Nanobody mutations against an archaeal tRNA-binding domain-containing protein

The target is a tRNA-binding domain-containing protein from Archaea, possibly one domain of it: MVRVLDTAKDARLLVLEDALKRLNEMVGNRKLKLHVDYSKLGTTLQQAGSLIYEVKYSYVPAPKVAELEATQKIVESVADFRSILEEAIKIAGYKPATMNETLSLADVFYAFRITESLIQKLREFDDEPAHAVDIIAVEVSQVQAVPDSKNLFECRCTDGSRIWKIVTNIHGIEAGSKLACAVLPPVDMMGVVSEAMFLGGDSLPDDTALGLLKSPPSSVLDQARAQVLQIIKRMT

The starting nanobody, numbered sequentially, is: EVQLVESGGGLVQAGESLRLSCAASGSDKPPVVMGWYRQPPGKQREGVAAIYKSGSTVYAESVKGRFAISKANAKNTVYLQMNSLRPEDTAVYYCKVSITGKEYWGQGTQVTVSS

Folding the sequences together gives this model.
Amino acid sequence: MVRVLDTAKDARLLVLEDALKRLNEMVGNRKLKLHVDYSKLGTTLQQAGSLIYEVKYSYVPAPKVAELEATQKIVESVADFRSILEEAIKIAGYKPATMNETLSLADVFYAFRITESLIQKLREFDDEPAHAVDIIAVEVSQVQAVPDSKNLFECRCTDGSRIWKIVTNIHGIEAGSKLACAVLPPVDMMGVVSEAMFLGGDSLPDDTALGLLKSPPSSVLDQARAQVLQIIKRMT
Amino acid sequence: EVQLVESGGGLVQAGESLRLSCAASGSDKPPVVMGWYRQPPGKQREGVAAIYKSGSTVYAESVKGRFAISKANAKNTVYLQMNSLRPEDTAVYYCKVSITGKEYWGQGTQVTVSS
């Protein structure tokens, strides 16, 4: 069953637009101290930027949005951007030297993740705002207090394929527990870059598969929705 | 399917030069970036040099001034000119290309630099 979608208000597309802005700001302000062809990076993103409006104002069902040539070209352009950037990082041995660079690099990879998952989200999920970002199950491997904070804890977590750094004000999180989190724009929390947000302090069942959480509990969805709506609100 | 054919490796004495080449075939789209990596004996693979579709280049600090990367666009071929070779350049050298976010690797070619 296919119905017309208000693509101008679809959270998946609005979050994509925000992600593209983040990439453009990195290039335009040269936020990474990395020798790379910024003109080529900018040209690559300019094509994607002009296509986003064709997608937002398409007013077709989500599976058809995923099939649009414009949608495919946006995803391809960001993939090319990623290849250019990652090769420069690897060859030059780039490591961020400042908190601003660390945050900018994390922000760029967040934007890659949003863009790379878009077509799947259009095909496999609905227009519930929580579905605009990845909700993942992680296992906590380490918890430590953030220096000079009474209420913040840095958690080292795995989703089965990479290590996540998550700063939280939730007390009582223990190593070995599984929790749901939303992958959101990274933030500097008292000198630590947090890459995601726990969606409550309740442990997931021990047998939960790590990674993308296909059927999150309704309380997890409610919290993710609130965060996605904040991203959208800040775009206005 | 994408295929990479590397050539030009060998045994040389310190101070001498070698030129590696890698031809990419089997893609209807040009590579976004082409490059060279190397794996020294007992060490992890490390980046050496890359050249972008635009012609811009990037080099590892250890090879700047000694190595030059270039390409022949009509042939989808990338070259690595290695001058003033040192024993520490001894490694298996791998060609890598990126096409539409996918990475493709060559089989590797041995470069050995004796003192």

All structures, and all gains, losses and ties in binding, are computed estimates rather than measurements.

Problem: Does the binder mutation K29Y compromise recognition of the target?

Solution: Yes, predicted recognition is severely compromised. In the starting design, K29 in CDR1 forms a salt bridge with target E76. Tyrosine lacks the positive charge for that pairing, which may be why the variant cannot be placed reliably on the target.

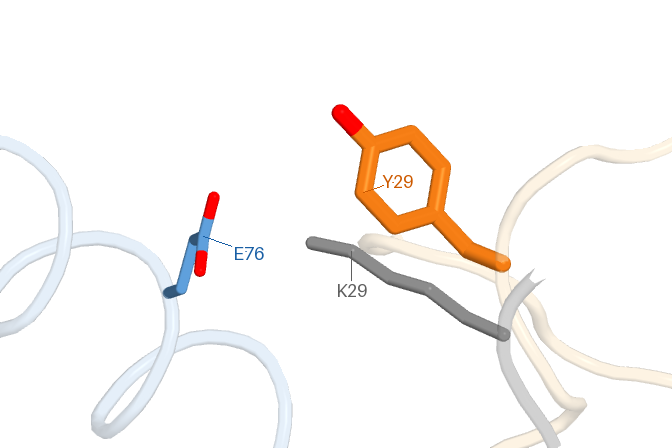
K29Y is shown with target E76, with the old side chain gray, the new one orange and target residues blue. The close-ups each come from a single predicted structure, whose polar contacts are dashed; the discussion ignores those that don't recur across predictions.

Problem: True or false: compared with the incumbent, still the starting design, V33L changes binding very little.

Solution: False; predicted binding deteriorates sharply. V33 in CDR1 rests against target E87, whereas the leucine variant has no dependable binding orientation. The longer side chain may not fit here.

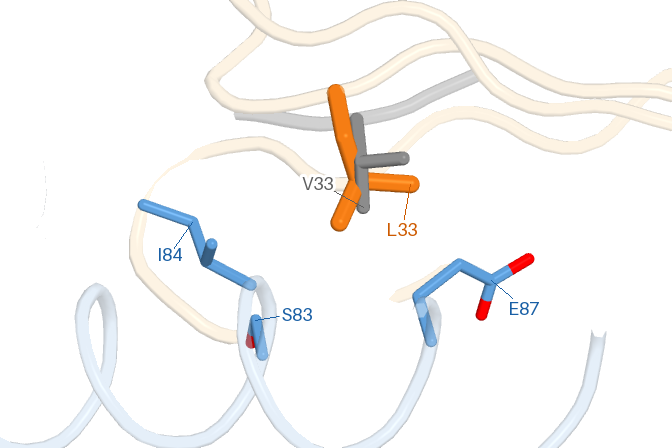
V33L is shown with target S83, I84 and E87.

Problem: Is my colleague right that the V33A variant binds more poorly than the incumbent?

Solution: Yes, it is predicted to bind far more poorly. Alanine trims the side chain that meets target E87, and again no trustworthy complex emerges. Since both enlargement and shrinkage hurt, valine's size and branching probably matter.

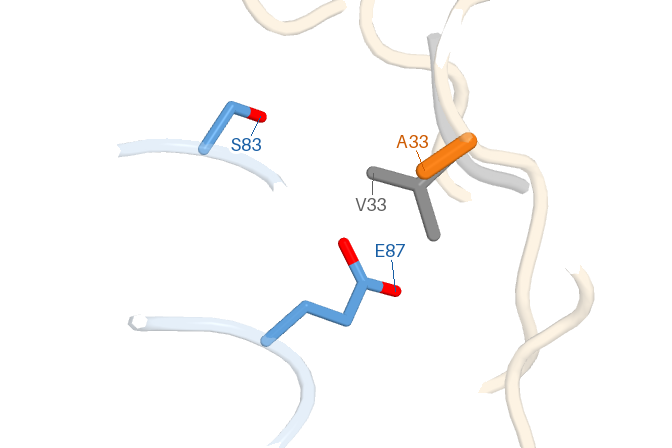
V33A is shown with target S83 and E87.

Problem: Would S98D help or hurt the interaction with the target?

Solution: It is expected to hurt greatly. S98 in CDR3 only grazes target S83, and the variant's placement is uncertain. One possibility is that aspartate is repelled by nearby target E87. The starting design remains the incumbent.

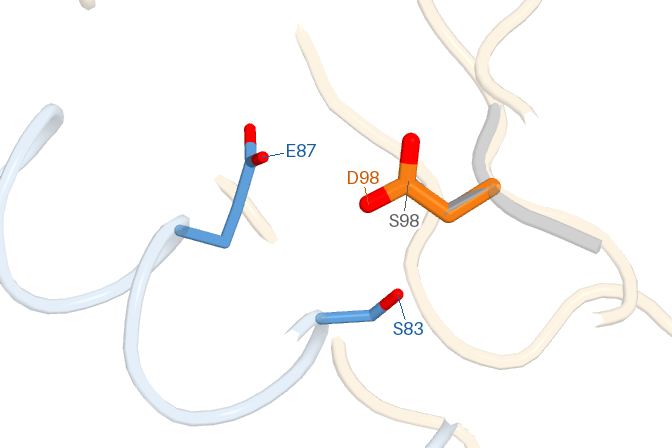
S98D is overlaid on the earlier design's pose, beside target S83 and E87.

Problem: Estimate whether Y52F improves, impairs or maintains binding.

Solution: It improves predicted binding and becomes the incumbent. Y52 in CDR2 lies against target I84 and hydrogen-bonds to the backbone of target I84 and A88. Phenylalanine gives up those bonds but packs against target I84, E87 and A88, suggesting that the ring sits better on this helix without a hydroxyl. Binder V33 also gains contact with target S83 and I84, and binder Y37 with target K90, although binder E103 loses its salt bridge to that lysine.

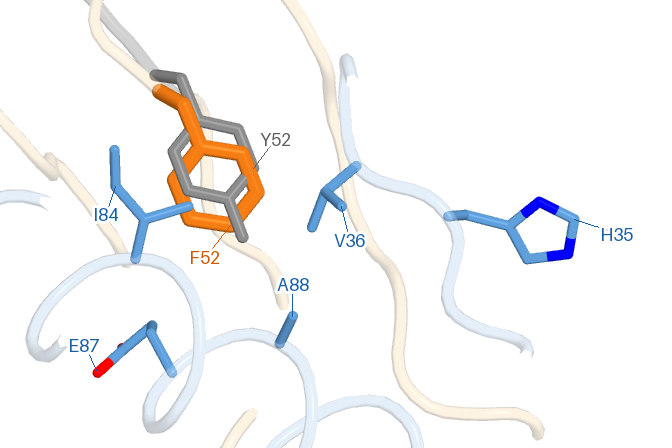
Y52F is shown with target H35, V36, I84, E87 and A88.

Problem: Describe how the F52K+G101Y variant binds compared with the incumbent.

Solution: It is modelled to bind more weakly, and in a different orientation. K52 trades the ring's contacts with target I84, E87 and A88 for packing and a backbone hydrogen bond at target Y57. In CDR3, G101 only skims target D80 and S83, whereas Y101 lies against target L20, K21, N24, L45 and G49. Losing the aromatic anchor may prompt the move, but neither mutation is tested alone, and neither is kept.

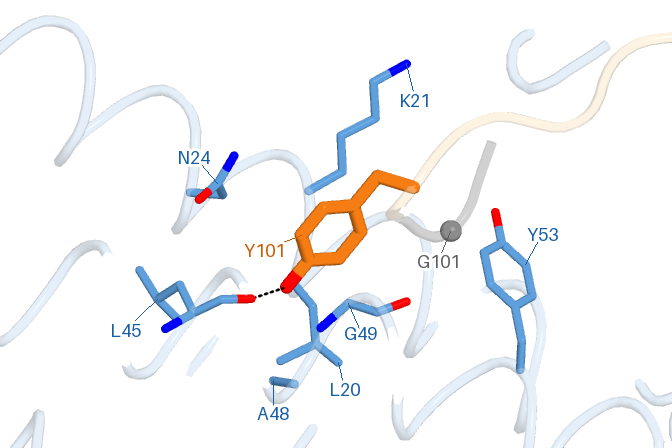
G101Y is shown with the old binder overlaid on the new pose, among target L20, K21, N24, L45, G49 and Y53.

Problem: Does G101R compromise recognition of the target?

Solution: No, predicted recognition improves, and the mutation is carried forward. Where glycine hardly reaches the target, arginine packs against target A79. Binder K53 also gains a salt bridge with target D80. Either contact could contribute, though R101 forms no salt bridge itself.

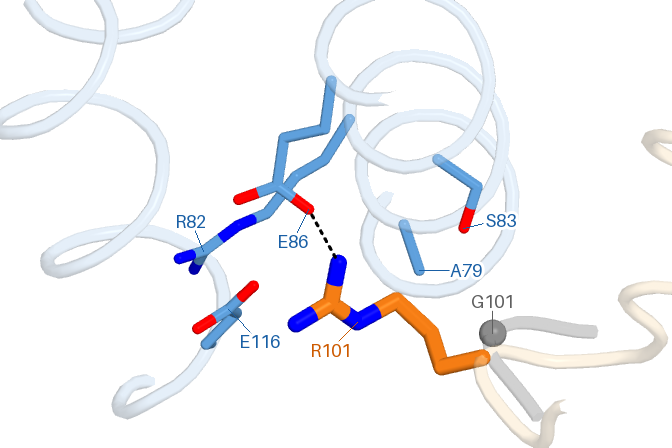
G101R is shown with target A79, R82, S83, E86 and E116.

Problem: True or false: compared with the incumbent, S54P changes binding very little.

Solution: False; computed binding improves, giving a new incumbent. S54 in CDR2 leans on target K40, and proline keeps that contact while adding target I84. Its compact nonpolar ring suits an isoleucine neighbour and may steady the loop. The gain comes despite loss of the salt bridge between binder K53 and target D80.

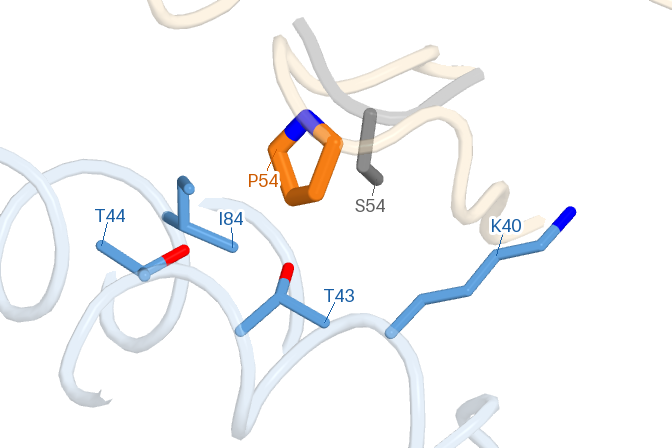
S54P is shown with target K40, T43, T44 and I84.

Problem: My colleague thinks the A50V+K96R variant binds more poorly than the incumbent. Do you agree?

Solution: Yes, predicted binding is far poorer. In CDR2, V50 presses on target E87 and I91, which alanine scarcely reaches. In CDR3, R96 keeps lysine's salt bridge with target E87 but loses its packing there. Binder framework residue Y37 exchanges packing on target E87 and K90 for target I91, and binder V33 loses target I84. The added bulk may disturb the cluster around target E87, though the two mutations cannot be judged separately.

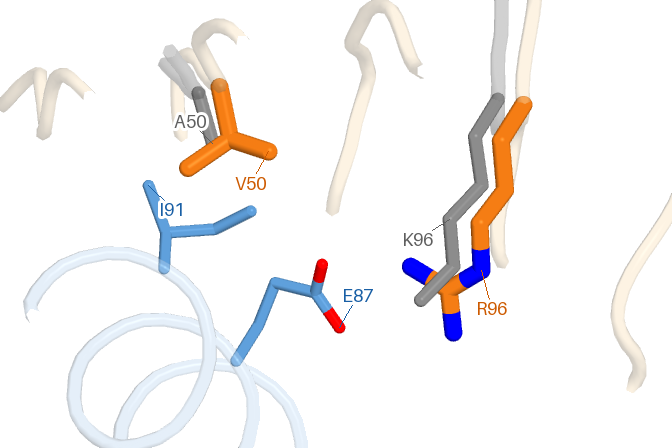
A50V+K96R is shown with target E87 and I91.

Problem: Would S56A+V58I help or hurt the interaction?

Solution: The pair is predicted to help, and both CDR2 mutations join the incumbent. S56 packs against target K40, while alanine only brushes target V36, D37, K40 and L41. I58 meets the same target residues as valine: A88, I91 and A92. Isoleucine may fill this hydrophobic patch better, but the contacts do not establish which mutation brings the benefit.

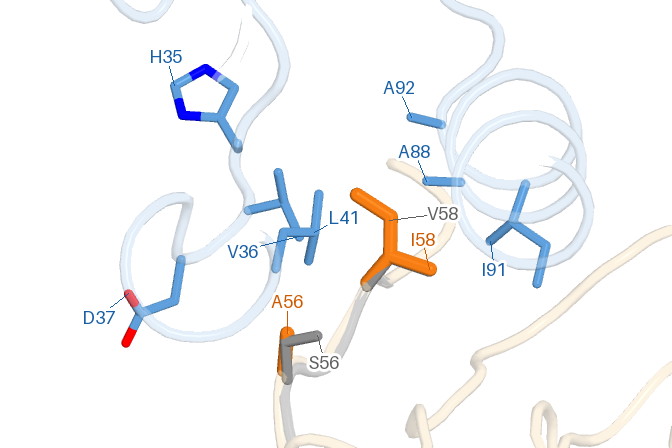
S56A+V58I is shown with target H35, V36, D37, L41, A88, I91 and A92.

Problem: Estimate whether P54L improves, impairs or maintains binding.

Solution: It impairs binding in the prediction. Proline touches both K40 and I84 of the target, whereas leucine contacts target T43 instead. Nonpolar character alone seems insufficient, and proline's shape or backbone constraint probably matters.

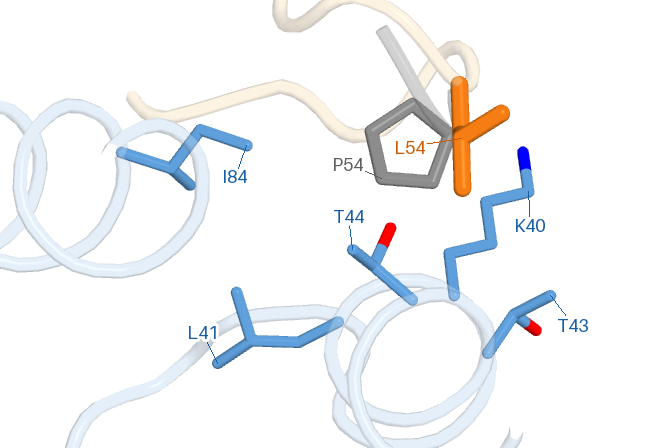
P54L is shown with target K40, L41, T43, T44 and I84.

Problem: Describe how the Y59W variant binds compared with the incumbent.

Solution: It is predicted to bind about as well, and is not adopted. Both rings at this CDR2 position make only glancing contact with target I91 and A92, so tryptophan's extra surface apparently goes unused.

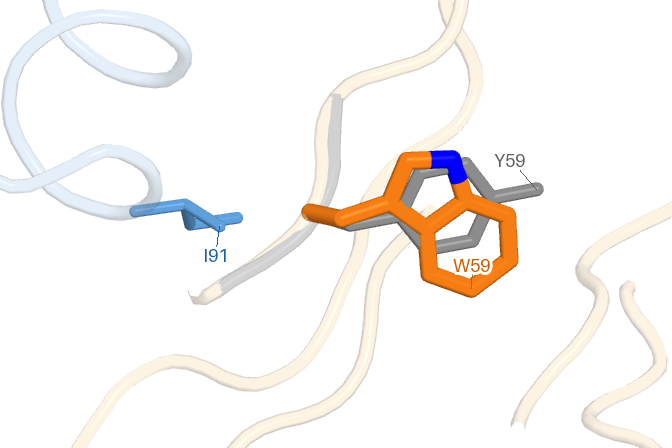
Y59W is shown with target I91.

Problem: Does G55I compromise recognition of the target?

Solution: Yes, modelled recognition suffers badly. G55 in CDR2 only grazes target K40, while I55 hydrogen-bonds to it through the binder backbone. However, binder F52 shifts from target E87 and A88 to target V36 and K40, and binder P54 loses target I84. Glycine may permit a loop shape that keeps both rings seated.

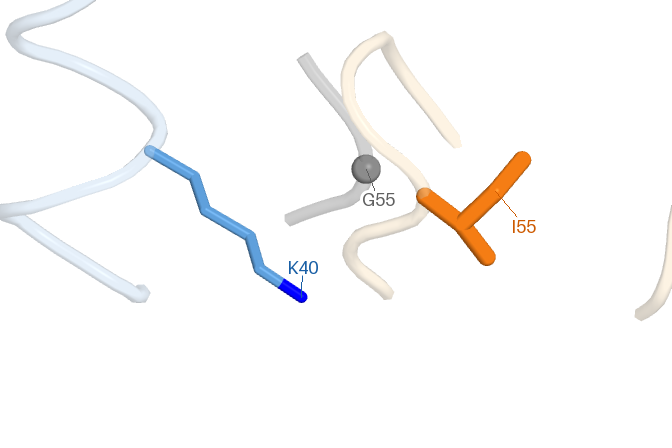
G55I is shown with target K40.

Problem: True or false: compared with the incumbent, V32R+A50S changes binding very little.

Solution: False; predicted binding falls steeply. V32 in CDR1 packs against target D80 and I84, and A50 lightly touches target E87 and I91. The variant yields no reliable arrangement. A long, charged arginine may fit poorly in valine's place, but the polar serine could also contribute.

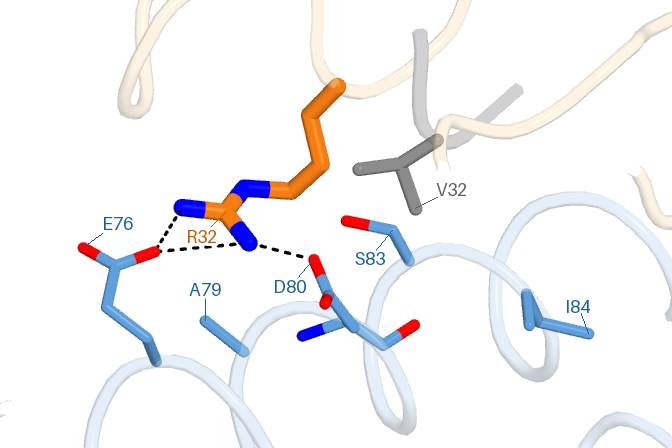
V32R is shown with target E76, A79, D80, S83 and I84.

Problem: Is it true, as my colleague thinks, that the Y59F variant binds more poorly than the incumbent?

Solution: No, computed binding is comparable, and Y59 stays. With or without its hydroxyl, the ring merely skirts target I91 and A92. Together with Y59W, this suggests a peripheral position that tolerates different aromatics.

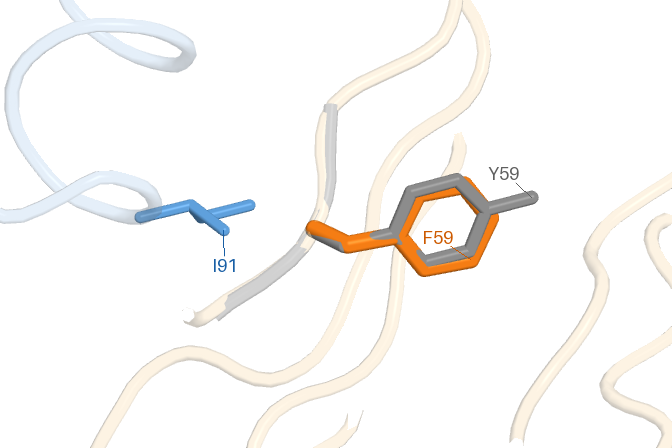
Y59F is shown with target I91.

Problem: Would P54S help or hurt the interaction?

Solution: Restoring serine is predicted to hurt. It packs against target K40 and hydrogen-bonds to that residue's backbone, but loses target I84. Of the residues tried here, only proline packs against that isoleucine, which may explain its advantage.

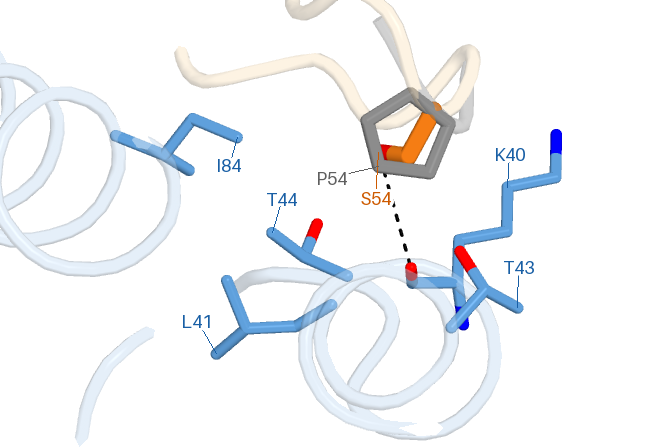
P54S is shown with target K40, L41, T43, T44 and I84.

Problem: Estimate whether R101E improves, impairs or maintains binding.

Solution: It roughly maintains predicted binding, so the incumbent keeps R101. Glutamate loses the packing against target A79 and finds no stable partner. Elsewhere, binder K64 gains a hydrogen bond to target H35, and binder E103 is no longer close to the like charge of target E87. These changes may compensate, but a positive charge at position 101 appears unnecessary.

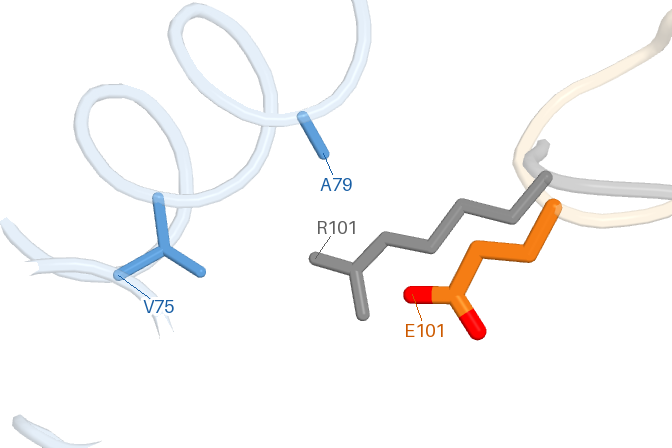
R101E is shown with target V75 and A79.

The best design overall carries Y52F+S54P+S56A+V58I+G101R and is predicted to bind far better than the start, with a confidently modelled interface: EVQLVESGGGLVQAGESLRLSCAASGSDKPPVVMGWYRQPPGKQREGVAAIFKPGATIYAESVKGRFAISKANAKNTVYLQMNSLRPEDTAVYYCKVSITRKEYWGQGTQVTVSS

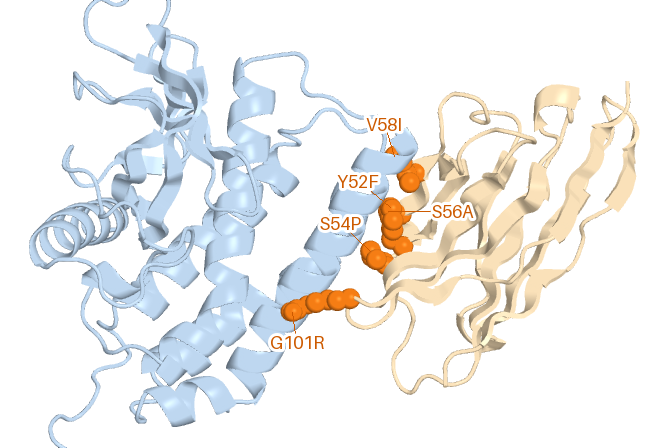
The whole final complex is shown with the target pale blue, the binder pale orange and side chains that differ from the start as orange spheres.

The predictions favor a binder that covers the target's helical face from E76 to A92 with closely fitting, mostly nonpolar side chains. In CDR2, that means phenylalanine at 52 against target I84, E87 and A88, proline at 54 spanning target K40 and I84, and glycine at 55. Isoleucine at 58, on target A88, I91 and A92, is favored in combination with alanine at 56. In CDR1, valines at 32 and 33 cover target D80, I84 and E87.

The favored polar contacts are salt bridges from binder K29 to target E76 and from binder K96 to target E87, plus a hydrogen bond from binder Y37 to target E87. Binder position 59 accepts other aromatics, and 101 accepts either charge.

In the binder, the predictions argue against tyrosine at 29, resizing V33, leucine or serine at 54, isoleucine at 55 and aspartate at 98, as well as the pairs F52K+G101Y, A50V+K96R and V32R+A50S. They also disfavor trading the packing around target I84, E87 and A88 for a new hydrogen bond.